The starting design is a 65-residue minibinder with two helices, and the modelling cannot say with confidence how it sits on its target, a DUF697 domain-containing protein from Rubrobacteraceae.

Starting design: SERLERALEILREQYEEFVRELREVERRIERDGPDNPEYFFEYFMLSLFIIRLIFYYNVFAAALA

Target: MLGLRNLYRVFQESRSAARRRATLAVTGDSPEADTLADLLGAQRNADGAEAILTVTRTPGGVEVYLSGEAVEGAETVSLSTVSGEAVSGELAPRISDALEEDYLIPLGRAYPVLRRAICEEIIRHNARQNAVIGALPIPGADMPAITANQGRMVLGVAAAHGEELSMERARELVGVLAAGFGFRALSRQLLKLVPVAGWAAAGVVGYAGTLAMGRAAILYFERGKREPGPEERSEILHRAREEAEAFFARIRRR

Modelled complex:
């Protein structure tokens, strides 16, 4: 039917890979490096670390240079101060965007301060893939690929929270996700995109739907495996719509 | 709009098929217990399929209205 035996094998292999450990280190000879390491829970020794943050003091604050096996290239992040707010709001998204895909789950599991930003990056990777697949005007042909991606996304978010789902938890999470997508009024809000773009809008809807699903999963795990409230569900869909619109505005071409 | 009508028909047929398959998995879980990893995977993946089908059906149905 769905090729479920092949998907199950891939799922088991992904679970094994997702259990690898990865270490973040902060280096640099300054009080700001000590503060950053404490905020992240990172070690100060770079030996064996897969991701390394090198802190250098500047007249305006600090610069954080990202390097290591887990980092997809050189990037420097400037912070005016090293604080919890700057780390979660400015640094963590930049780290997460720079990470190699295979290191997202291990580092999200090990470093709670990075976890939300890492889960958002997992969701965005999945949403981009599903937007491309869902933009094709071939109904039903894309279902195995999209379902495999969505399954990996949701299970990746769980794994980043150190969770393996029981059947009871899976039913709760499915219920949360279904409630987010079962509202006709919310589907109509997303439909405002369809009359403008035709069948390309199916890609936008797929992107937004994937973001909403992923963010509902994040909230389920952050709230101690409890259902998000109605206000939170509405906010998730609103932000997902806005992000989908921005994404497609950037890639729209002649 | 012929494409949308065709898409809705295919989505409806797949929905009915996947609901039937989910019920079969639920019956196996009741019979054999919930601790089988394959049954967990099948339940989880079929549920995500069905959620996605409902979402796209509602979007495409509203586009025809």
């Amino acid at each position: 039917m769905l090729g479920l035996r092949n998907l199950y094998r891939v799922f088991q292999e992904s679970r094994s890979a997702a259990r690898r450990r990865a270490t973040l280190a902060v280096t640099g000879d300054s009080p700001e490096a000590d503060t950053l390491a404490d905020l992240l829970g990172a070690q100060r020794n770079a030996d064996g670390a897969e991701a390394i943050l090198t802190v250098t003091r500047t007249p305006g604050g600090v610069e954080v240079y990202l390097s290591g096996e887990a980092v997809e290239g050189a990037e420097t992040v400037s912070l005016s101060t090293v604080s919890g707010e700057a780390v979660s709001g400015e640094l963590a998204p930049r780290i997460s965007d720079a990470l190699e895909e295979d290191y997202l789950i291990p580092l999200g599991r090990a470093y709670p301060v990075l976890r939300r930003a890492i889960c958002e990056e997992i969701i965005r990777h999945n949403a981009r893939q599903n937007a491309v697949i869902g933009a094709l005007p071939i109904p039903g042909a894309d279902m195995p690929a999209i379902t495999a991606n969505q399954g990996r996304m949701v299970l990746g978010v769980a794994a980043a929270h150190g969770e393996e789902l029981s059947m009871e938890r899976a039913r709760e999470l499915v219920g949360v996700l279904a409630a987010g997508f079962g509202f006709r009024a919310l589907s109509r809000q997303l439909l405002k995109l369809v009359p403008v773009a035709g069948w390309a809008a199916a890609g936008v809807v797929g992107y937004a739907g994937t973001l909403a699903m992923g963010r509902a999963a994040i909230l389920y795990f952050e709230r101690g495996k409890r259902e998000p409230g109605p206000e939170e569900r509405s906010e998730i869909l609103h932000r997902a719509r806005e992000e989908a619109e921005a994404f497609f505005a950037r890639i729209r071409r002649r | 709009s012929e494409r949308l009508e065709r898409a809705l028909e295919i989505l409806r047929e797949q929905y009915e098929e996947f609901v039937r398959e989910l019920r079969e998995v639920e019956r196996r879980i009741e019979r054999d217990g919930p601790d089988n990893p394959e049954y967990f995977f099948e339940y989880f993946m079929l549920s995500l399929f069905i959620i996605r089908l409902i979402f796209y059906y509602n979007v495409f149905a509203a586009a025809l209205a």

All structures and binding effects described here are predicted by computation, not measured. Each mutant makes its substitutions in the best binder so far, called the baseline, and is ranked against it.

What happens when p.Ile10Phe in helix 1 is paired with p.Phe49Ile in helix 2, where neither original residue has reliable contacts?

Prediction: The mutant ranks about the same, and the baseline stays. Its placement remains uncertain, so little can be read into either substitution.

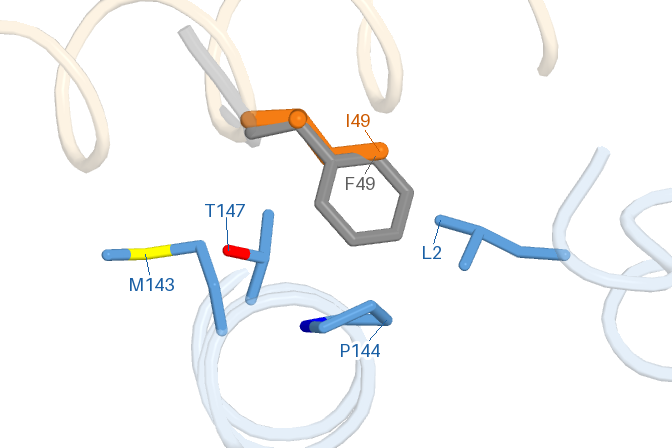
Close-up of p.Phe49Ile, with the old side chain gray, the new one orange, and target Leu2, Met143, Pro144 and Thr147 blue. Only one of the repeated predictions is pictured each time, with dashes for its possible hydrogen bonds; the text follows the consensus of the predictions, so the two can differ.

Binder Pro37, in helix 2, has no known partner. What does p.Pro37Glu do?

Prediction: The ranking holds level, and the substitution is not kept. Trading a rigid ring for a flexible acid leaves the binding mode unresolved.

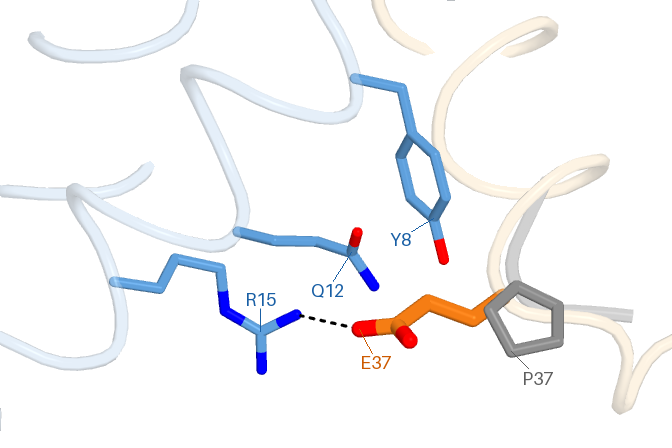
p.Pro37Glu with target Tyr8, Gln12 and Arg15.

How does p.Asn58Leu fare, replacing a helix 2 amide of unknown contacts with a similarly sized hydrocarbon?

Prediction: It ranks worse and is dropped. There is no dependable complex to explain why.

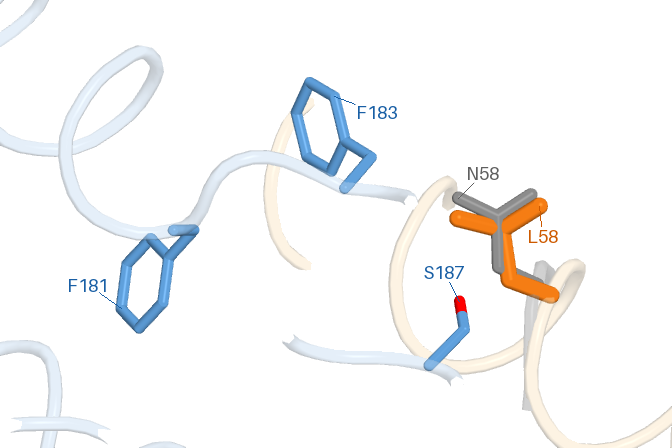
p.Asn58Leu with target Phe181, Phe183 and Ser187.

What about p.Asn58Met, which puts an unbranched side chain at the same position?

Prediction: This is also a predicted loss, again without a reliable placement, so Asn58 stays. The two results may reflect a preference for polarity here.

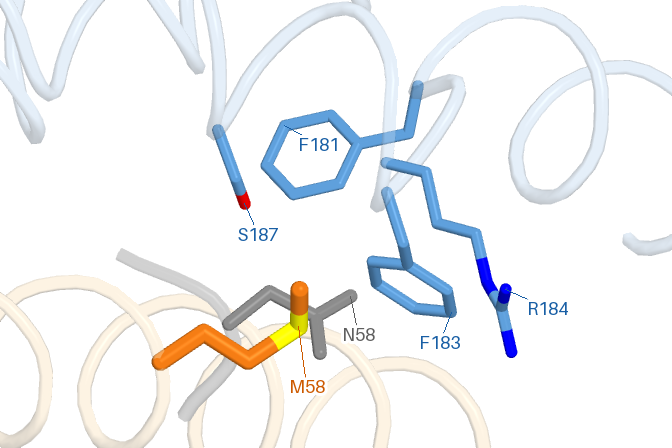
p.Asn58Met with target Phe181, Phe183, Arg184 and Ser187.

In helix 2, p.Glu38Gln removes a charge and p.Phe60Asp exchanges a ring for one. With neither site's partners established, how does the pair rank?

Prediction: It ranks worse and is discarded. Losing a hydrophobic ring could be costly, but the mutant cannot be placed and either substitution could be responsible.

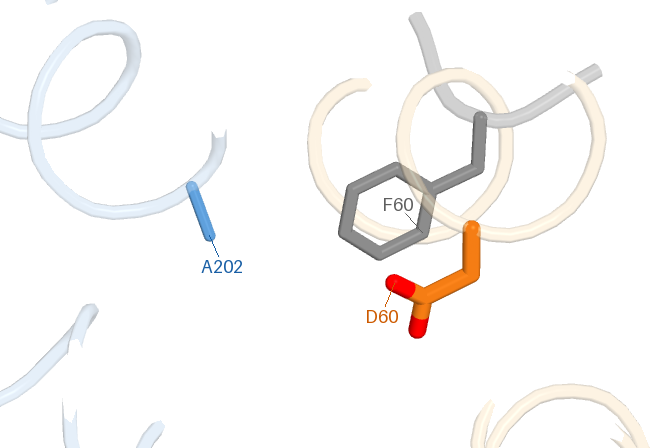
p.Phe60Asp beside target Ala202.

What follows from p.Ala7Gly in helix 1 with p.Pro37Val in helix 2, both at sites with undefined contacts?

Prediction: The rank hardly moves, the docking stays uncertain, and the baseline is retained. Neither mutant at position 37 reveals a preference.

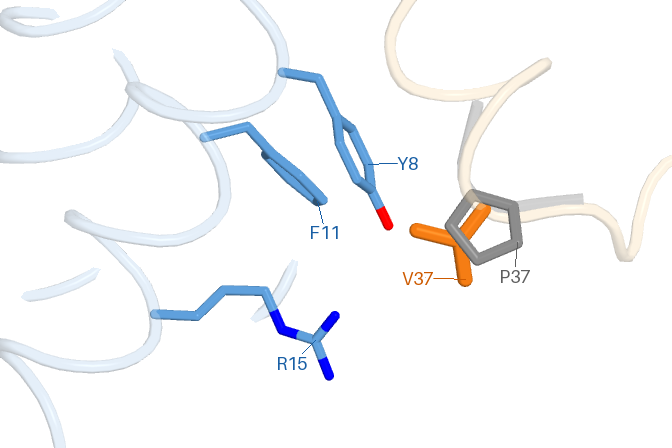
p.Pro37Val with target Tyr8, Phe11 and Arg15.

Binder Phe40, in helix 2, likewise has no assignable partner. What is the effect of p.Phe40Ile?

Prediction: The mutant ranks better and becomes the baseline. The binder now takes a defined position, with Ile40 against target Leu165, Ser166 and Met167, where a loop meets a helix. A compact, branched side chain probably fits this corner more easily than a broad ring.

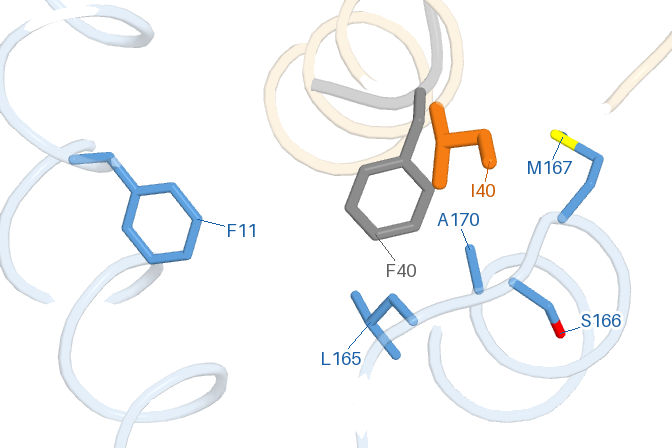
p.Phe40Ile with target Phe11, Leu165, Ser166, Met167 and Ala170.

Binder Glu21 in helix 1 grazes target Met1 and Leu2, while Val59 in helix 2 rests on target Val205. How do p.Glu21Trp and p.Val59Trp fare together?

Prediction: They bring a large predicted loss and are rejected. The binder can no longer be placed reliably. Tryptophan may be too bulky for valine's space, though the substitution at 21 could also contribute.

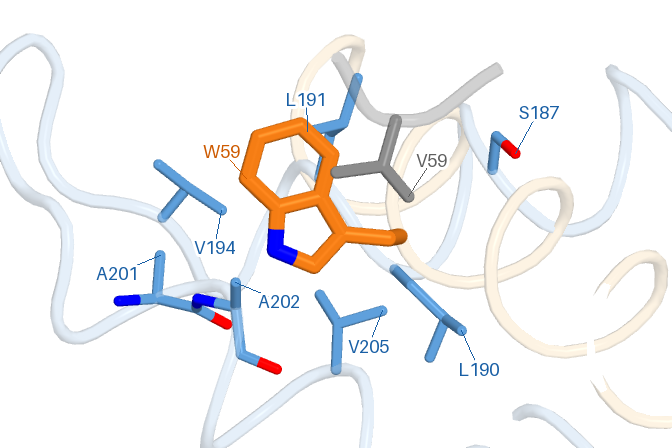
p.Val59Trp overlaid on the baseline's pose, with target Ser187, Leu190, Leu191 and Val205.

In helix 1, Leu11 brushes target Pro139 and Met143, and Phe18 lies against target Leu2. What comes of p.Leu11Phe with p.Phe18Ala?

Prediction: The pair gives a predicted gain, and both are carried forward. Phe11 covers target Gly140 and Met143, while Ala18 makes no lasting contact. Binder Gln14 and Glu21 gain hydrogen bonds to the backbones of target Gly140 and Met1, respectively. Binder Phe49 shifts from target Leu2 to Met1, and binder Arg52 leaves target Thr147. Glycine exposes backbone that may suit a flat ring, but the smaller residue at 18 might equally help the helix settle.

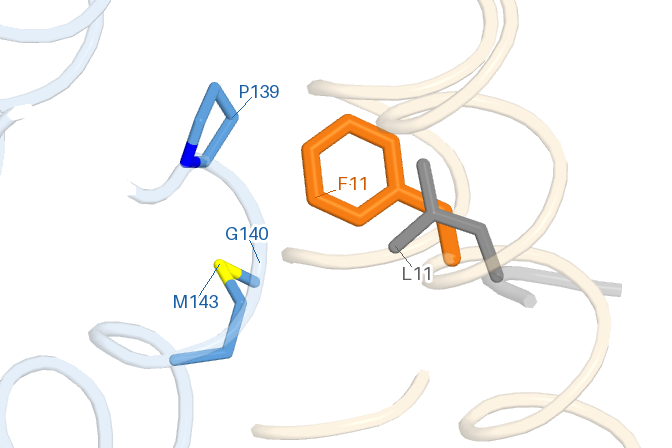
p.Leu11Phe with target Pro139, Gly140 and Met143.

In helix 2, Phe44 sits among target Val154, Leu155, Leu165, Leu173 and Val174, and Met45 meets target Thr147, Ala148 and Gly151. What do p.Phe44Tyr and p.Met45Ser do?

Prediction: The mutant ranks far worse and is set aside. Its binding position becomes uncertain. Burying a hydroxyl among hydrocarbons and removing methionine's packing are both plausible costs, which this pair cannot separate.

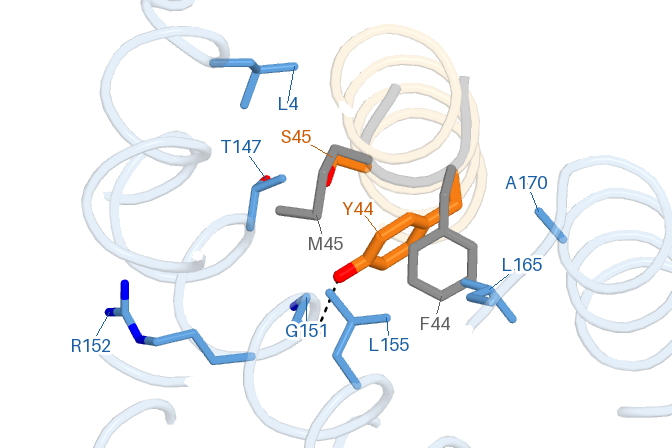
p.Phe44Tyr and p.Met45Ser with target Thr147, Gly151, Leu155 and Leu165.

Binder Leu48, in helix 2, touches target Met213. Does moving its branch point with p.Leu48Ile matter?

Prediction: The rank is essentially unchanged, so leucine stays. Isoleucine keeps target Met213 and adds Thr147, suggesting that the site accepts either shape.

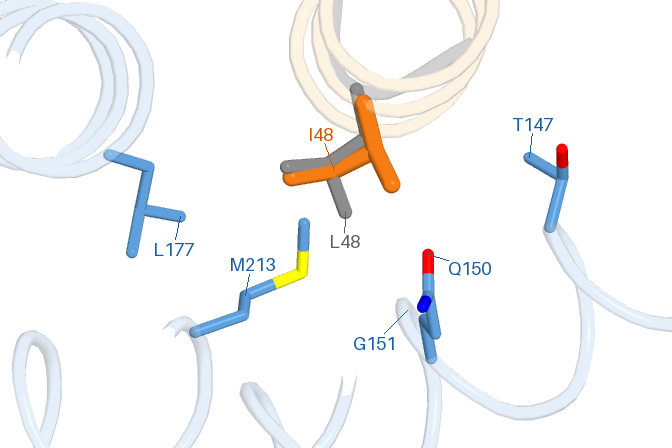
p.Leu48Ile with target Thr147, Gln150, Leu177 and Met213.

Binder Arg52, in helix 2, lies along target Ile146 and Gln150, hydrogen-bonding to the latter. How does the charge reversal p.Arg52Asp rank?

Prediction: It ranks far better and enters the baseline. Asp52 contacts target Met143 and hydrogen-bonds to target Thr147, while binder Phe49 regains target Leu2. Some contacts go: binder Glu21's hydrogen bond to target Met1, Glu38's salt bridge to target Arg5, and Met45's packing with target Ala148. A short side chain that accepts a hydrogen bond from threonine probably fits this helical face better than long arginine, although size and charge change together.

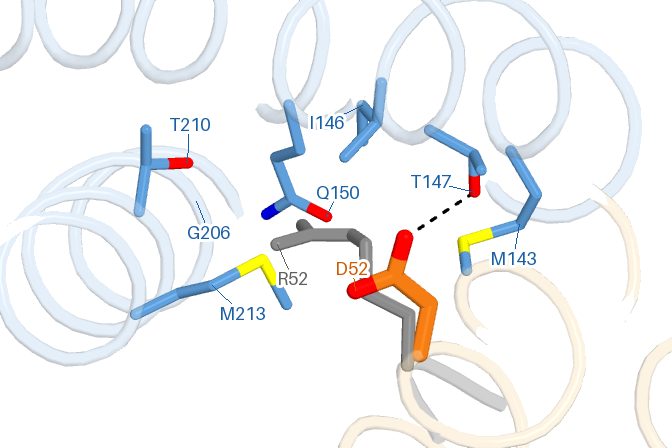
p.Arg52Asp with target Met143, Ile146, Thr147 and Gln150.

Binder Met45 now touches target Thr147 and Gly151, and Phe49, a turn along helix 2, spans target Met1, Leu2, Met143, Pro144 and Thr147. What results from p.Met45Leu with p.Phe49Leu?

Prediction: The result is a predicted loss, and neither is kept. Leu45 only skims target Leu7, Thr147 and Gly151, and Leu49 misses target Met1 and Pro144. Binder Glu42, Phe44 and Phe55 also lose target Leu4, Leu155 and Gly209, respectively. Leucine is hydrophobic too, so reach or shape seems to matter at one or both sites.

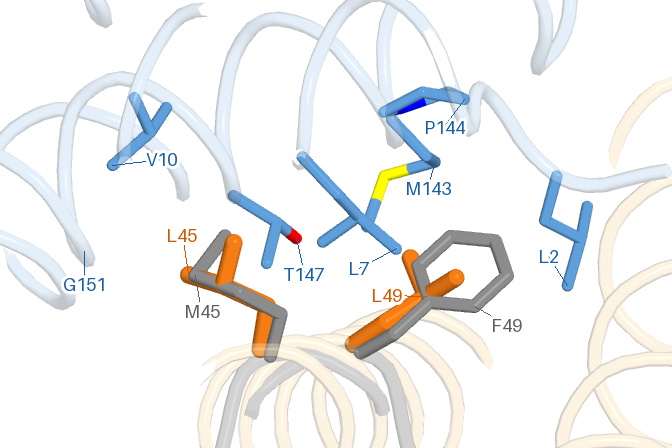
p.Met45Leu and p.Phe49Leu with target Leu2, Leu7, Met143, Thr147 and Gly151.

Binder Ile29, in helix 1, leans on target Met167. What does p.Ile29Leu change?

Prediction: The mutant ranks level with the baseline, which stands. Leu29 keeps the same partner, and binder Val59 picks up target Leu191. The target's flexible methionine presumably accommodates either isomer.

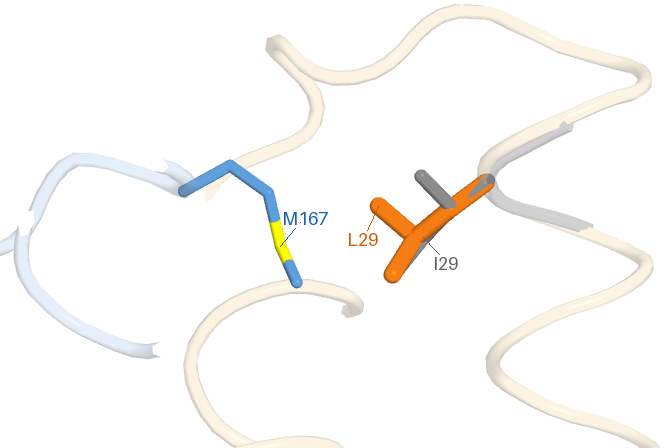
p.Ile29Leu beside target Met167.

Binder Phe55, in helix 2, nestles among target Phe183, Leu186, Ser187, Leu190, Val205 and Gly209. How does adding a hydroxyl through p.Phe55Tyr fare?

Prediction: There is no clear gain or loss, and phenylalanine remains. Tyr55 loses target Ser187 but hydrogen-bonds to the backbones of target Val205 and Gly209. Binder Ile10 also reaches target Pro139, and Asp52 hydrogen-bonds to target Gln150. The new bonds may only repay the cost of stripping water from polar groups.

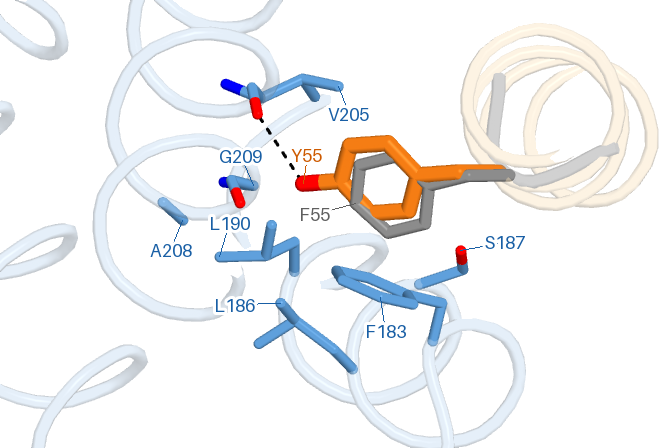
p.Phe55Tyr with target Phe183, Leu186, Leu190, Val205 and Gly209.

Binder Ile10, in helix 1, rests on target Gly140. What happens when p.Ile10Glu introduces a charge?

Prediction: It ranks about the same and is not adopted. Glu10 still touches target Gly140, perhaps through its methylene groups while the charge stays in water.

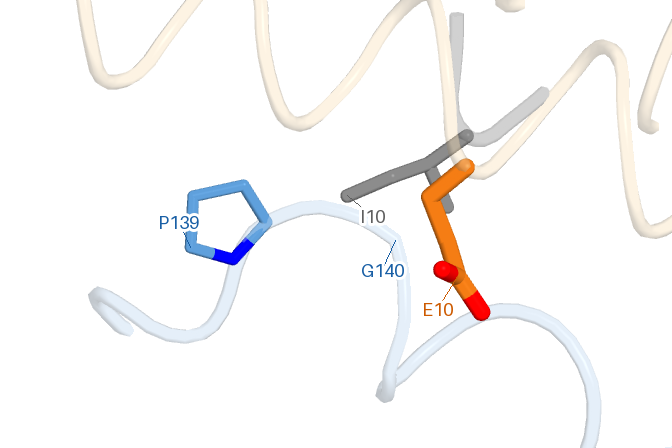
p.Ile10Glu with target Pro139 and Gly140.

Binder Leu46, in helix 2, meets target Leu4. What does enlarging it with p.Leu46Phe do?

Prediction: The ranking is little changed, and leucine stays. Phe46 contacts target Leu4 and Arg5. Binder Glu21 and Glu42 form salt bridges with that arginine, but binder Arg28 brings a like charge near it, and Glu42 loses target Leu4. These effects may cancel.

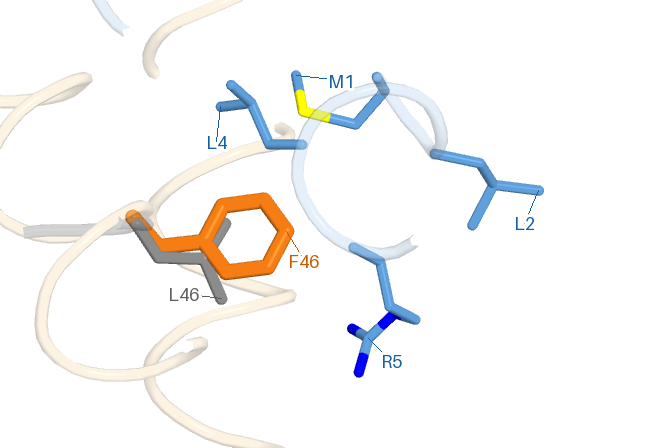
p.Leu46Phe with target Met1, Leu2, Leu4 and Arg5.

Binder Phe49 links target Met1 and Leu2 with target Met143, Pro144 and Thr147. How does p.Phe49Val rank on its own?

Prediction: It ranks worse, so the ring is retained. Val49 reaches only target Thr147 and is probably too short to bridge the two patches. This agrees with the Leu49 mutant. The Ile49 mutant may have shown no loss because its baseline had no settled interface, though it also carried a second substitution.

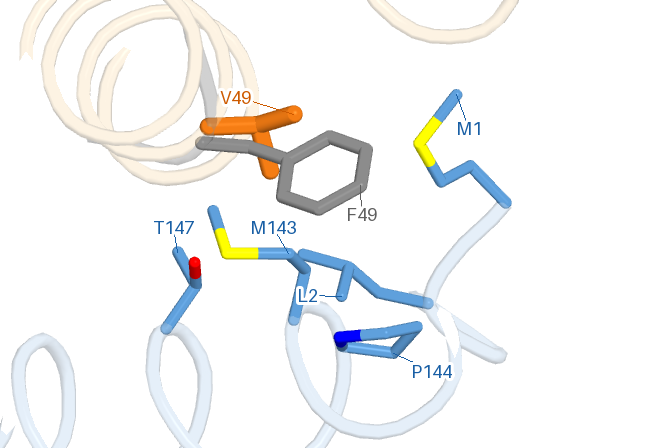
p.Phe49Val with target Met1, Leu2, Met143, Pro144 and Thr147.

The best design overall carries p.Leu11Phe, p.Phe18Ala, p.Phe40Ile and p.Arg52Asp. It ranks far better than the start, and its interface is predicted with confidence.

Final design: SERLERALEIFREQYEEAVRELREVERRIERDGPDNPEYIFEYFMLSLFIIDLIFYYNVFAAALA

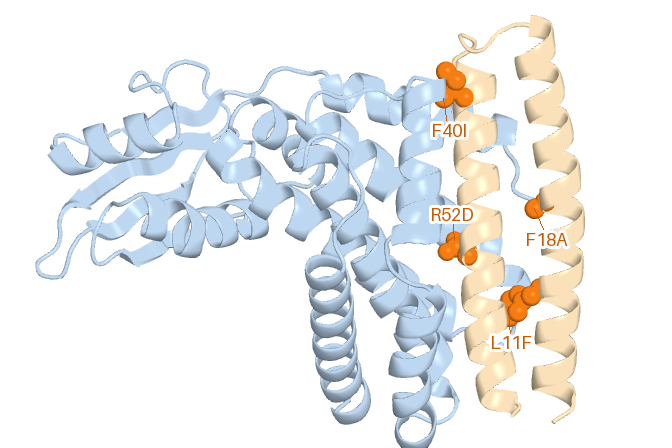
The whole final complex, with the target pale blue, the binder pale orange, and side chains that differ from the start as orange spheres.

For this target, the predictions favor a mostly hydrophobic face on binder helix 2. It has compact isoleucine at 40, phenylalanine at 44 beside methionine at 45, a bridging ring at 49, and either phenylalanine or tyrosine at 55. Within that face they strongly favor short, polar aspartate over arginine at 52, next to target Thr147. On helix 1, they favor phenylalanine at 11, over target Gly140 and Met143, together with alanine at 18.

Binder positions 10, 29, 46 and 48 tolerate the alternatives tried, and extra contacts alone do not ensure a predicted gain. The predictions argue against shrinking Phe49 and against leucine or methionine at 58. Judged only as pairs, tryptophans at 21 and 59, Tyr44 with Ser45, leucines at 45 and 49, and Gln38 with Asp60 are also best avoided.